A two-helix minibinder against a bacterial DUF4143 domain-containing protein

Target sequence: MSVLEASYIVFLLPPHQRNLGKRVVKMPKLYFLDAALAASLMGIQTTTQLAIHPLRGALFETLIVSEFLKARFNAGLVSNLFFWRDNVGLEVDLLLEEPAGLMPVEIKSSATVTGDLFKGLRKWLAIAGDAARQPRLVCAAPASYQREGIDVRRWQEAAG

Starting binder sequence: SEKARKLRNLERRYRNSLANLERFRRMYLRMGLDPEEVEEWARKVREAIYAAYLALKRAILEAN

Co-folded model of the target and the binder:
Amino acid sequence: MSVLEASYIVFLLPPHQRNLGKRVVKMPKLYFLDAALAASLMGIQTTTQLAIHPLRGALFETLIVSEFLKARFNAGLVSNLFFWRDNVGLEVDLLLEEPAGLMPVEIKSSATVTGDLFKGLRKWLAIAGDAARQPRLVCAAPASYQREGIDVRRWQEAAG
Amino acid sequence: SEKARKLRNLERRYRNSLANLERFRRMYLRMGLDPEEVEEWARKVREAIYAAYLALKRAILEAN
């Protein structure tokens, strides 16, 4: 059992606070630290139900966020995880705040990687400029690889 | 007993989660966010924590 699961039931993922104003500030996103608990609360009891469930993407996101957080706490570090949302609606699922800059991570439950999956990351990279670090897409693809400067990770290798 | 220890740990995790939520709630109010929006968000988060607590408690009580 991770240190995080020993101390809390949920994790509250904060928005990145650079230049936040009252009109565009988003509340933290809630994630359950146990994906099985999350699935149970969504009414998902079998793998067949999961495959067609309208909340399948939300459960996948929960799994990936929890893996990033567990990696931090198992290393004895505090959370460095945020999400991004600006006043024009651009959203990035995770930003990792590191000493050298910000690593954007998109999370998609798709097993097939199409160019459309990179659009949000590329928009964010253009805004972040020199602050950006290696962008990552975590998905349900069978292998990890690099494509057009983006680190595509299968979910088993999400946080590594 | 092992069940009793697990239940005590769950109660601690529940209290910690509520305390953490309260810290965020106070922080957002100090930042000047709309109090109605903050309180509605906090209410929803509190309900989710409690639902998770009950599900985890049931799992502990039903384990062999």
């Amino acid at each position: 059992m991770s240190v995080l699961e020993a101390s809390y039931i949920v994790f509250l993922l904060p928005p990145h606070q650079r230049n936040l104003g009252k009109r565009v500030v988003k509340m933290p996103k809630l994630y359950f630290l146990d994906a099985a608990l999350a699935a149970s609360l969504m009414g998902i009891q079998t793998t067949t139900q999961l495959a067609i469930h309208p909340l399948r993407g939300a459960l996948f996101e929960t799994l990936i966020v929890s893996e990033f957080l567990k990696a931090r706490f198992n290393a004895g570090l505090v959370s460095n995880l945020f999400f991004w949302r600006d006043n024009v609606g651009l959203e990035v699922d995770l930003l990792l705040e590191e000493p050298a800059g910000l690593m954007p991570v998109e999370i998609k439950s798709s097993a097939t990687v199409t160019g459309d999956l990179f659009k949000g990351l590329r928009k964010w990279l253009a805004i972040a400029g020199d602050a950006a670090r290696q962008p990552r897409l975590v998905c349900a693809a069978p292998a990890s690889y690099q494509r057009e400067g983006i680190d595509v990770r299968r979910w088993q290798e999400a946080a590594g | 007993s092992e069940k009793a220890r697990k239940l005590r740990n769950l109660e601690r995790r529940y209290r910690n989660s509520l305390a953490n939520l309260e810290r965020f709630r106070r922080m957002y109010l100090r930042m000047g966010l709309d109090p109605e929006e903050v309180e509605e968000w906090a209410r929803k988060v509190r309900e989710a924590i409690y639902a998770a607590y009950l599900a985890l408690k049931r799992a502990i009580l039903e384990a062999n």

The site centres on target residues Ile9 to Leu12, flanked by loop residues Val25 to Pro28, strand residues Leu30 and Phe32, and helical Leu37. The binder's first helix hydrogen-bonds to the target backbone through Arg12, Arg13, Asn16 and Ser17, while its second presents a row of nonpolar side chains. All structures and binding changes here are computed, not measured.

The first step, p.Leu21Met/p.Trp41Phe, is predicted to bind worse. Binder Met21, like leucine, only grazes target Leu12. In the second helix, Phe41 keeps tryptophan's contacts with target Met27 and Pro28, but loses Leu12 and the hydrogen bond to the Pro28 backbone. Phenylalanine has no side-chain donor, a plausible cost, although the two substitutions are not separated.

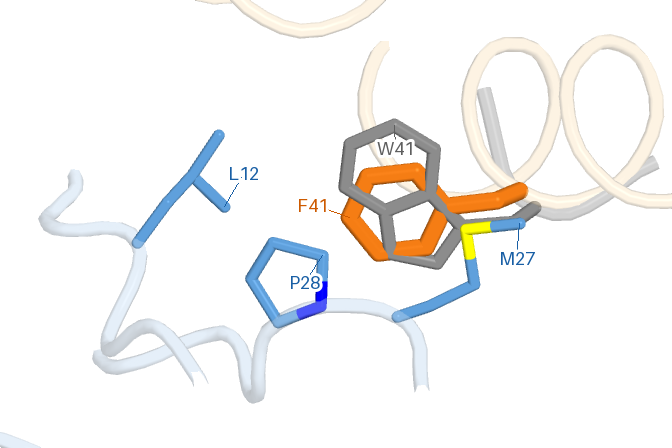
The p.Trp41Phe substitution beside target Leu12, Met27 and Pro28, with the old side chain gray, the new one orange and target residues blue. Throughout, dashed lines are the polar contacts of just the one model drawn; some don't hold up in repeat predictions, and the text doesn't count them.

With p.Leu21Phe, predicted affinity decreases. The ring in the first helix rests more fully on target Leu12, but binder Trp41 and Val45 lose that residue, and binder Asn20 loses target Tyr8. Despite gains at target Val25 and Leu30, the added bulk may displace useful neighbours.

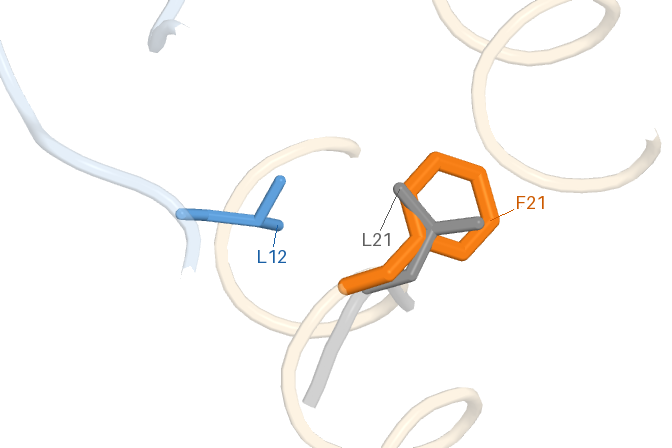
The p.Leu21Phe substitution beside target Leu12.

The pair p.Asn20Gln/p.Leu21Tyr leaves predicted affinity about the same. Binder position 20 trades target Tyr8 for Leu12, which binder Tyr21 merely brushes. The starting design remains the parent sequence.

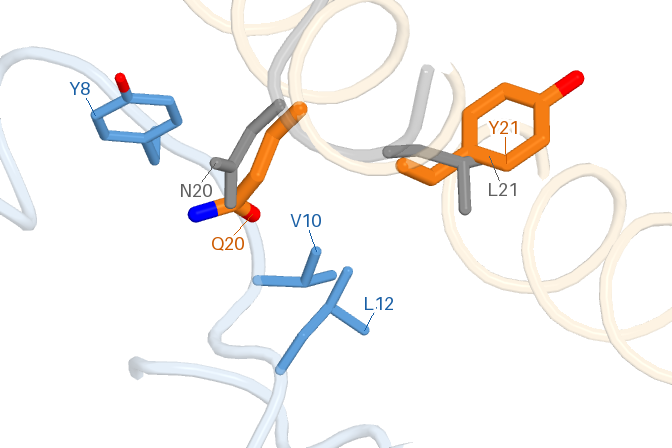
The p.Asn20Gln/p.Leu21Tyr substitutions with target Tyr8, Val10 and Leu12.

Next, p.Tyr14Glu/p.Ala55Glu is a far poorer predicted binder, with no reliable placement on the target. In the parent sequence, Tyr14 covers target Ile9 and Ala55 lies at the fringe of target Leu37 and Leu41. Both substitutions bring charge near nonpolar surface, and this step cannot apportion the loss.

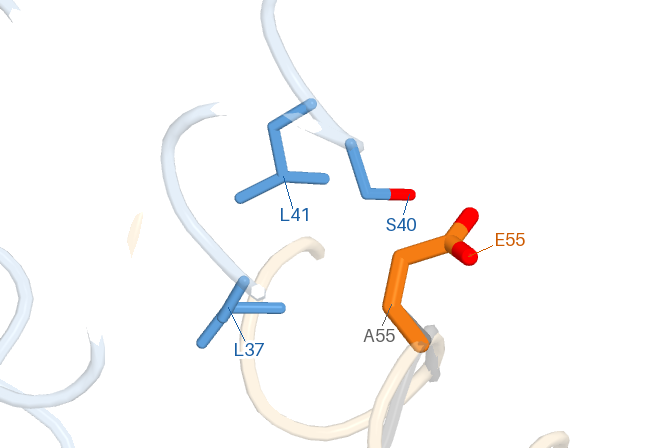
The p.Ala55Glu substitution, overlaid on the earlier pose, with target Leu37, Ser40 and Leu41.

On its own, p.Asn20Gln is expected to enhance affinity. Asparagine lay against target Tyr8, whereas glutamine hydrogen-bonds to the backbone of target Val10 and Leu12 and contacts Phe11 and Leu12. An extra methylene apparently brings the amide within reach of the strand, and Tyr21 may have cancelled this benefit earlier. The variant becomes the parent sequence.

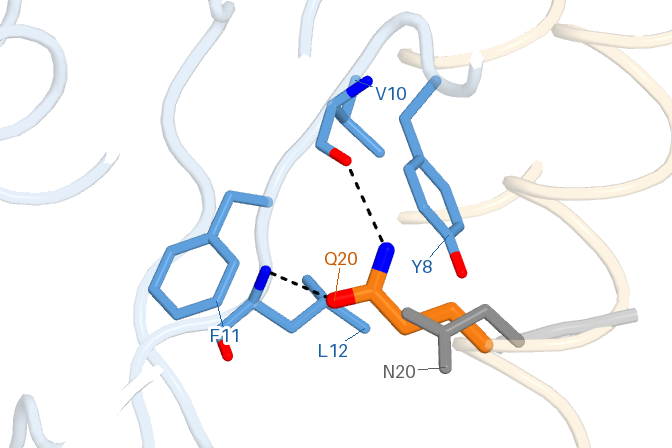
The p.Asn20Gln substitution with target Tyr8, Val10, Phe11 and Leu12.

The combination p.Leu10Lys/p.Arg12Pro underperforms in silico. Binder Lys10 gives up leucine's contact with target Ile9, while Pro12, like the arginine in this model, only skims target Ser7. Lost nonpolar cover could be responsible, as could proline's disturbance of the first helix.

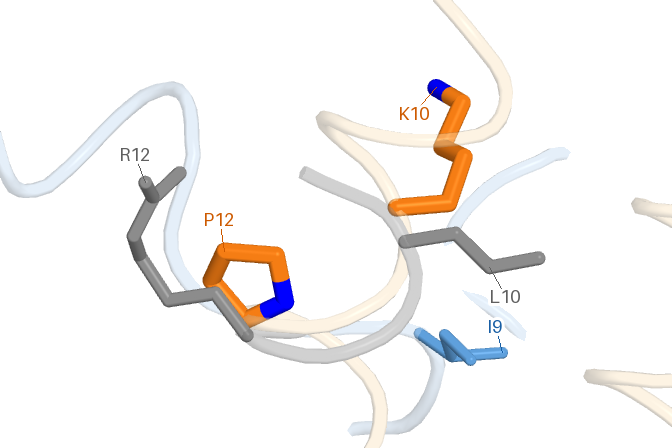
The p.Leu10Lys/p.Arg12Pro substitutions near target Ile9.

Predicted affinity decreases with p.Tyr14Ile/p.Arg23Met. Binder Ile14 still meets target Ile9, and Met23 loses only arginine's marginal contact with target Tyr8. These small differences do not clearly explain the result.

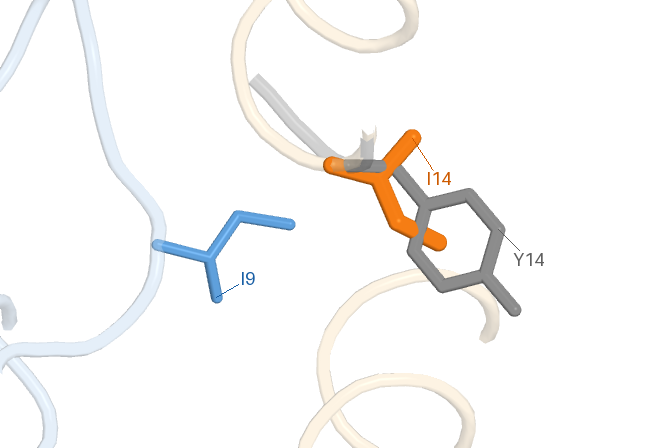
The p.Tyr14Ile substitution beside target Ile9.

The step p.Ile49Phe/p.Ala55Tyr is predicted to bind much worse, and its position on the target becomes uncertain. Binder Ile49 had fitted against target Val10, with Ala55 near target Leu37 and Leu41. Either new ring might overfill this face of the second helix.

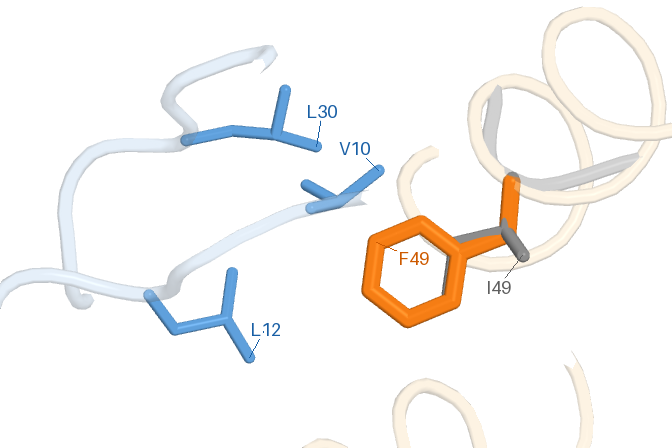
The p.Ile49Phe substitution with target Val10, Leu12 and Leu30.

Substitution p.Gln20His is expected to reduce affinity. Histidine keeps the hydrogen bond to the target Leu12 backbone and touches Tyr8, but loses the Val10 bond and the Phe11 contact. A rigid ring seems unable to span the strand as glutamine's amide does.

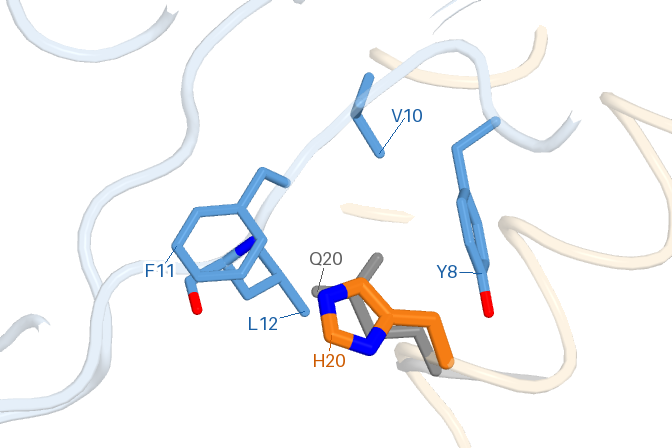
The p.Gln20His substitution with target Tyr8, Val10, Phe11 and Leu12.

The pair p.Leu21Lys/p.Ala55Glu outperforms the parent sequence in silico and replaces it. Binder Glu55 extends beyond alanine's reach to lie against target Leu37 and hydrogen-bond to Ser40. Binder Lys21 loosens contact with target Leu12, while binder Val38 regains target Met27. The new bond is an attractive explanation, though neither substitution is isolated. Since Glu55 is tolerated here, Glu14 becomes the likelier cause of the earlier large loss.

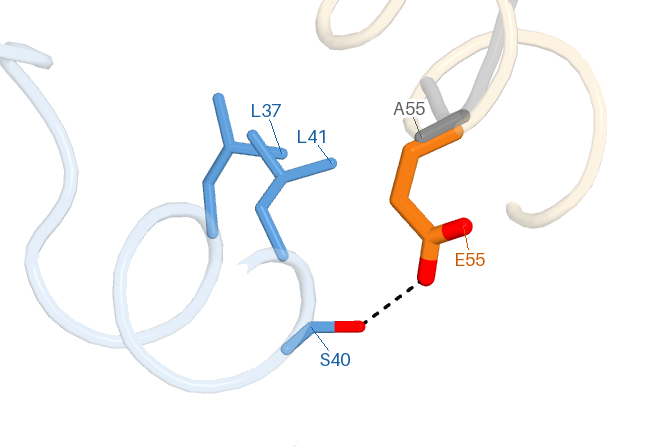
The p.Ala55Glu substitution with target Leu37, Ser40 and Leu41.

With p.Arg12Tyr/p.Phe24Tyr, predicted affinity increases, and both substitutions are carried forward. Binder position 12 exchanges a hydrogen bond to the target Ala6 backbone for ring contact with Ser7. Binder Tyr24 keeps phenylalanine's contacts with target Leu12, Pro14 and Pro28. The contacts do not reveal which tyrosine helps.

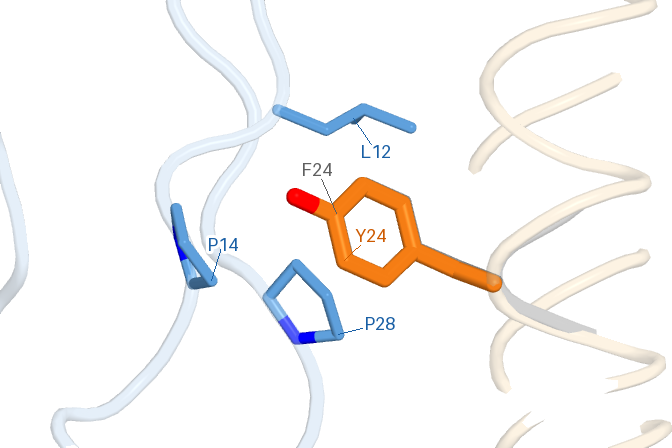
The p.Phe24Tyr substitution with target Leu12, Pro14 and Pro28.

Substitution p.Trp41Val is expected to reduce affinity sharply, leaving no dependable binding geometry. Valine is probably too short to bridge target Leu12, Met27 and Pro28, and it cannot replace tryptophan's hydrogen bond to the Pro28 backbone.

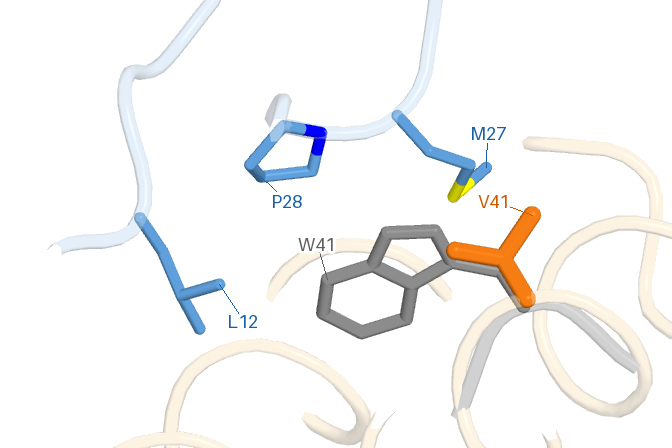
The p.Trp41Val substitution, overlaid on the earlier pose, with target Leu12, Met27 and Pro28.

The variant p.Trp41Tyr is a much poorer predicted binder, also without a trustworthy placement. Tyrosine offers a ring and a donor, but its ring is smaller and its hydroxyl sits differently from the indole NH. The target surface around Pro28 appears to need tryptophan's particular shape.

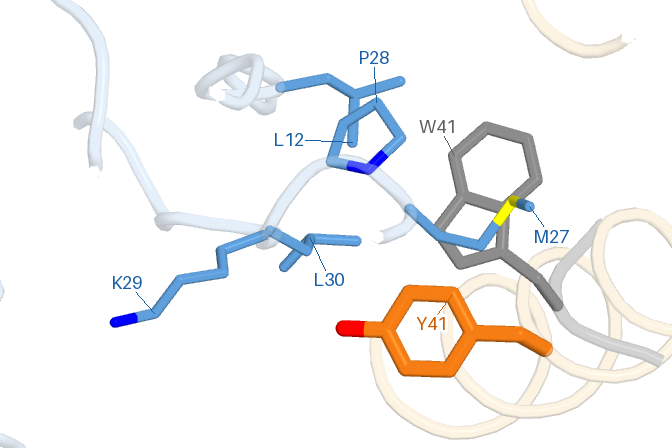
The p.Trp41Tyr substitution, overlaid on the earlier pose, with target Leu12, Met27, Pro28, Lys29 and Leu30.

For p.Met31Arg/p.Trp41Tyr, predicted affinity falls steeply and docking is again uncertain. Binder Met31 had no persistent target contact, and arginine there does not make up for the missing tryptophan.

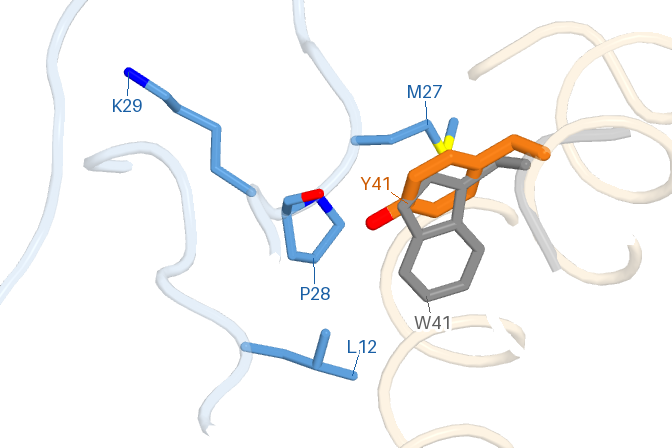
The p.Trp41Tyr substitution, overlaid on the earlier pose, with target Leu12, Met27, Pro28 and Lys29.

The step p.Tyr24Phe/p.Trp41Tyr underperforms by a wide margin in silico, and the binder adopts a different pose. Both positions leave target Leu12 and Pro28. Binder Phe24 now meets target Ala35, Leu63, Ser66 and Glu67, while binder Tyr41 hydrogen-bonds to target Glu67 and touches Trp155 and Gln156. These contacts probably reflect a lost anchor more than a useful second site.

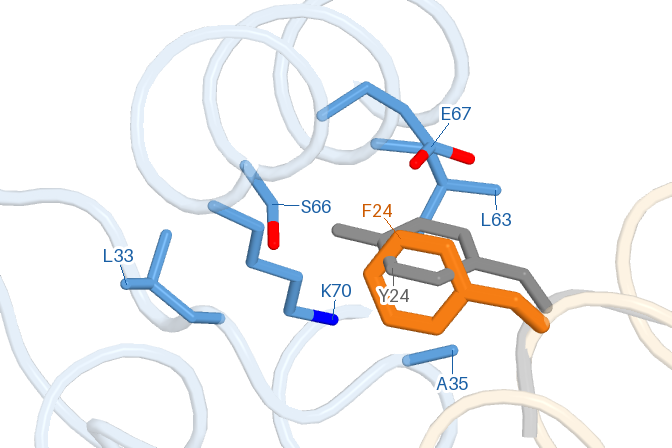
The p.Tyr24Phe substitution, with the old binder overlaid on the new pose, beside target Leu33, Ala35, Leu63, Ser66, Glu67 and Lys70.

Substitution p.Ala52Ile is predicted to bind far worse. Isoleucine keeps target Phe32 and adds Ile9, which binder Ile49 also reaches. However, binder Leu10, Val45 and Glu55 lose target Ile9, Leu30 and Leu37, respectively. The branched side chain seems to wedge apart surfaces that alanine lets close.

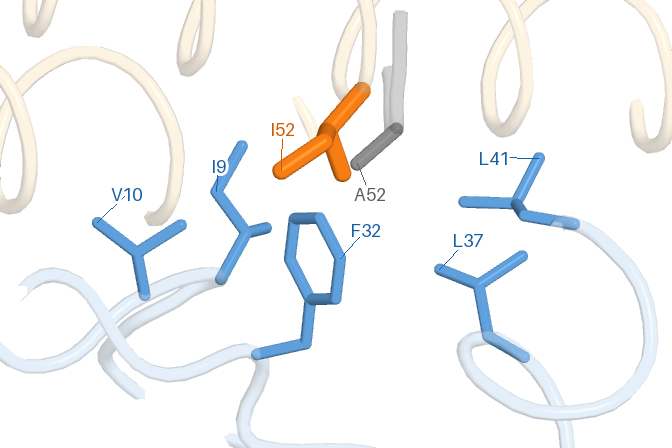
The p.Ala52Ile substitution with target Ile9, Val10, Phe32, Leu37 and Leu41.

The best design overall carries p.Arg12Tyr/p.Asn20Gln/p.Leu21Lys/p.Phe24Tyr/p.Ala55Glu. It is predicted to bind far better than the starting design, with a confidently modelled interface.

Final binder sequence: SEKARKLRNLEYRYRNSLAQKERYRRMYLRMGLDPEEVEEWARKVREAIYAAYLELKRAILEAN

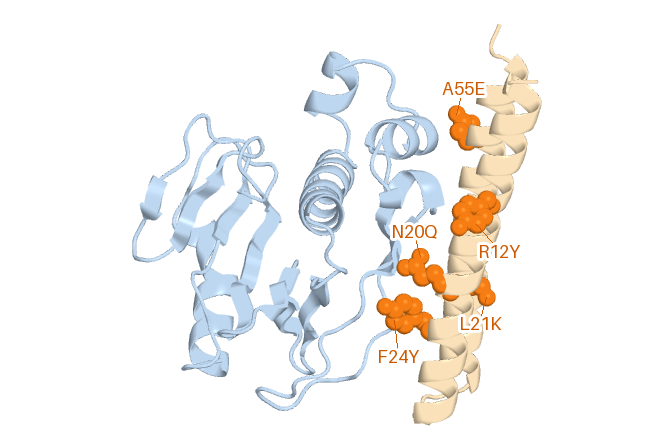
The final complex, with the target pale blue, the binder pale orange and the side chains that differ from the start as orange spheres.

The predictions favor a binder that hydrogen-bonds to the target's exposed backbone and covers the nonpolar surface beside it. Binder Arg13, Asn16 and Ser17 make such bonds in the final model, and glutamine is preferred to asparagine or histidine at position 20, where it reaches target Val10 and Leu12. Binder position 41 calls for tryptophan against target Leu12, Met27 and Pro28, supported by aromatic rings at binder positions 24 and 28.

Binder Leu10, Tyr14 and Leu56 cover target Ile9, while compact Val45, Ile49 and Ala52 fit target Leu30, Val10 and Phe32. Glutamate at binder position 55 suits target Ser40, although its benefit appears only alongside Lys21, just as that of Tyr12 appears only alongside Tyr24. The predictions argue against replacing binder Trp41, enlarging Ala52 or placing a ring at position 21. Less certainly, because the evidence comes from paired substitutions, they also disfavor charge at binder positions 10 and 14, proline at 12, and rings at 49 and 55.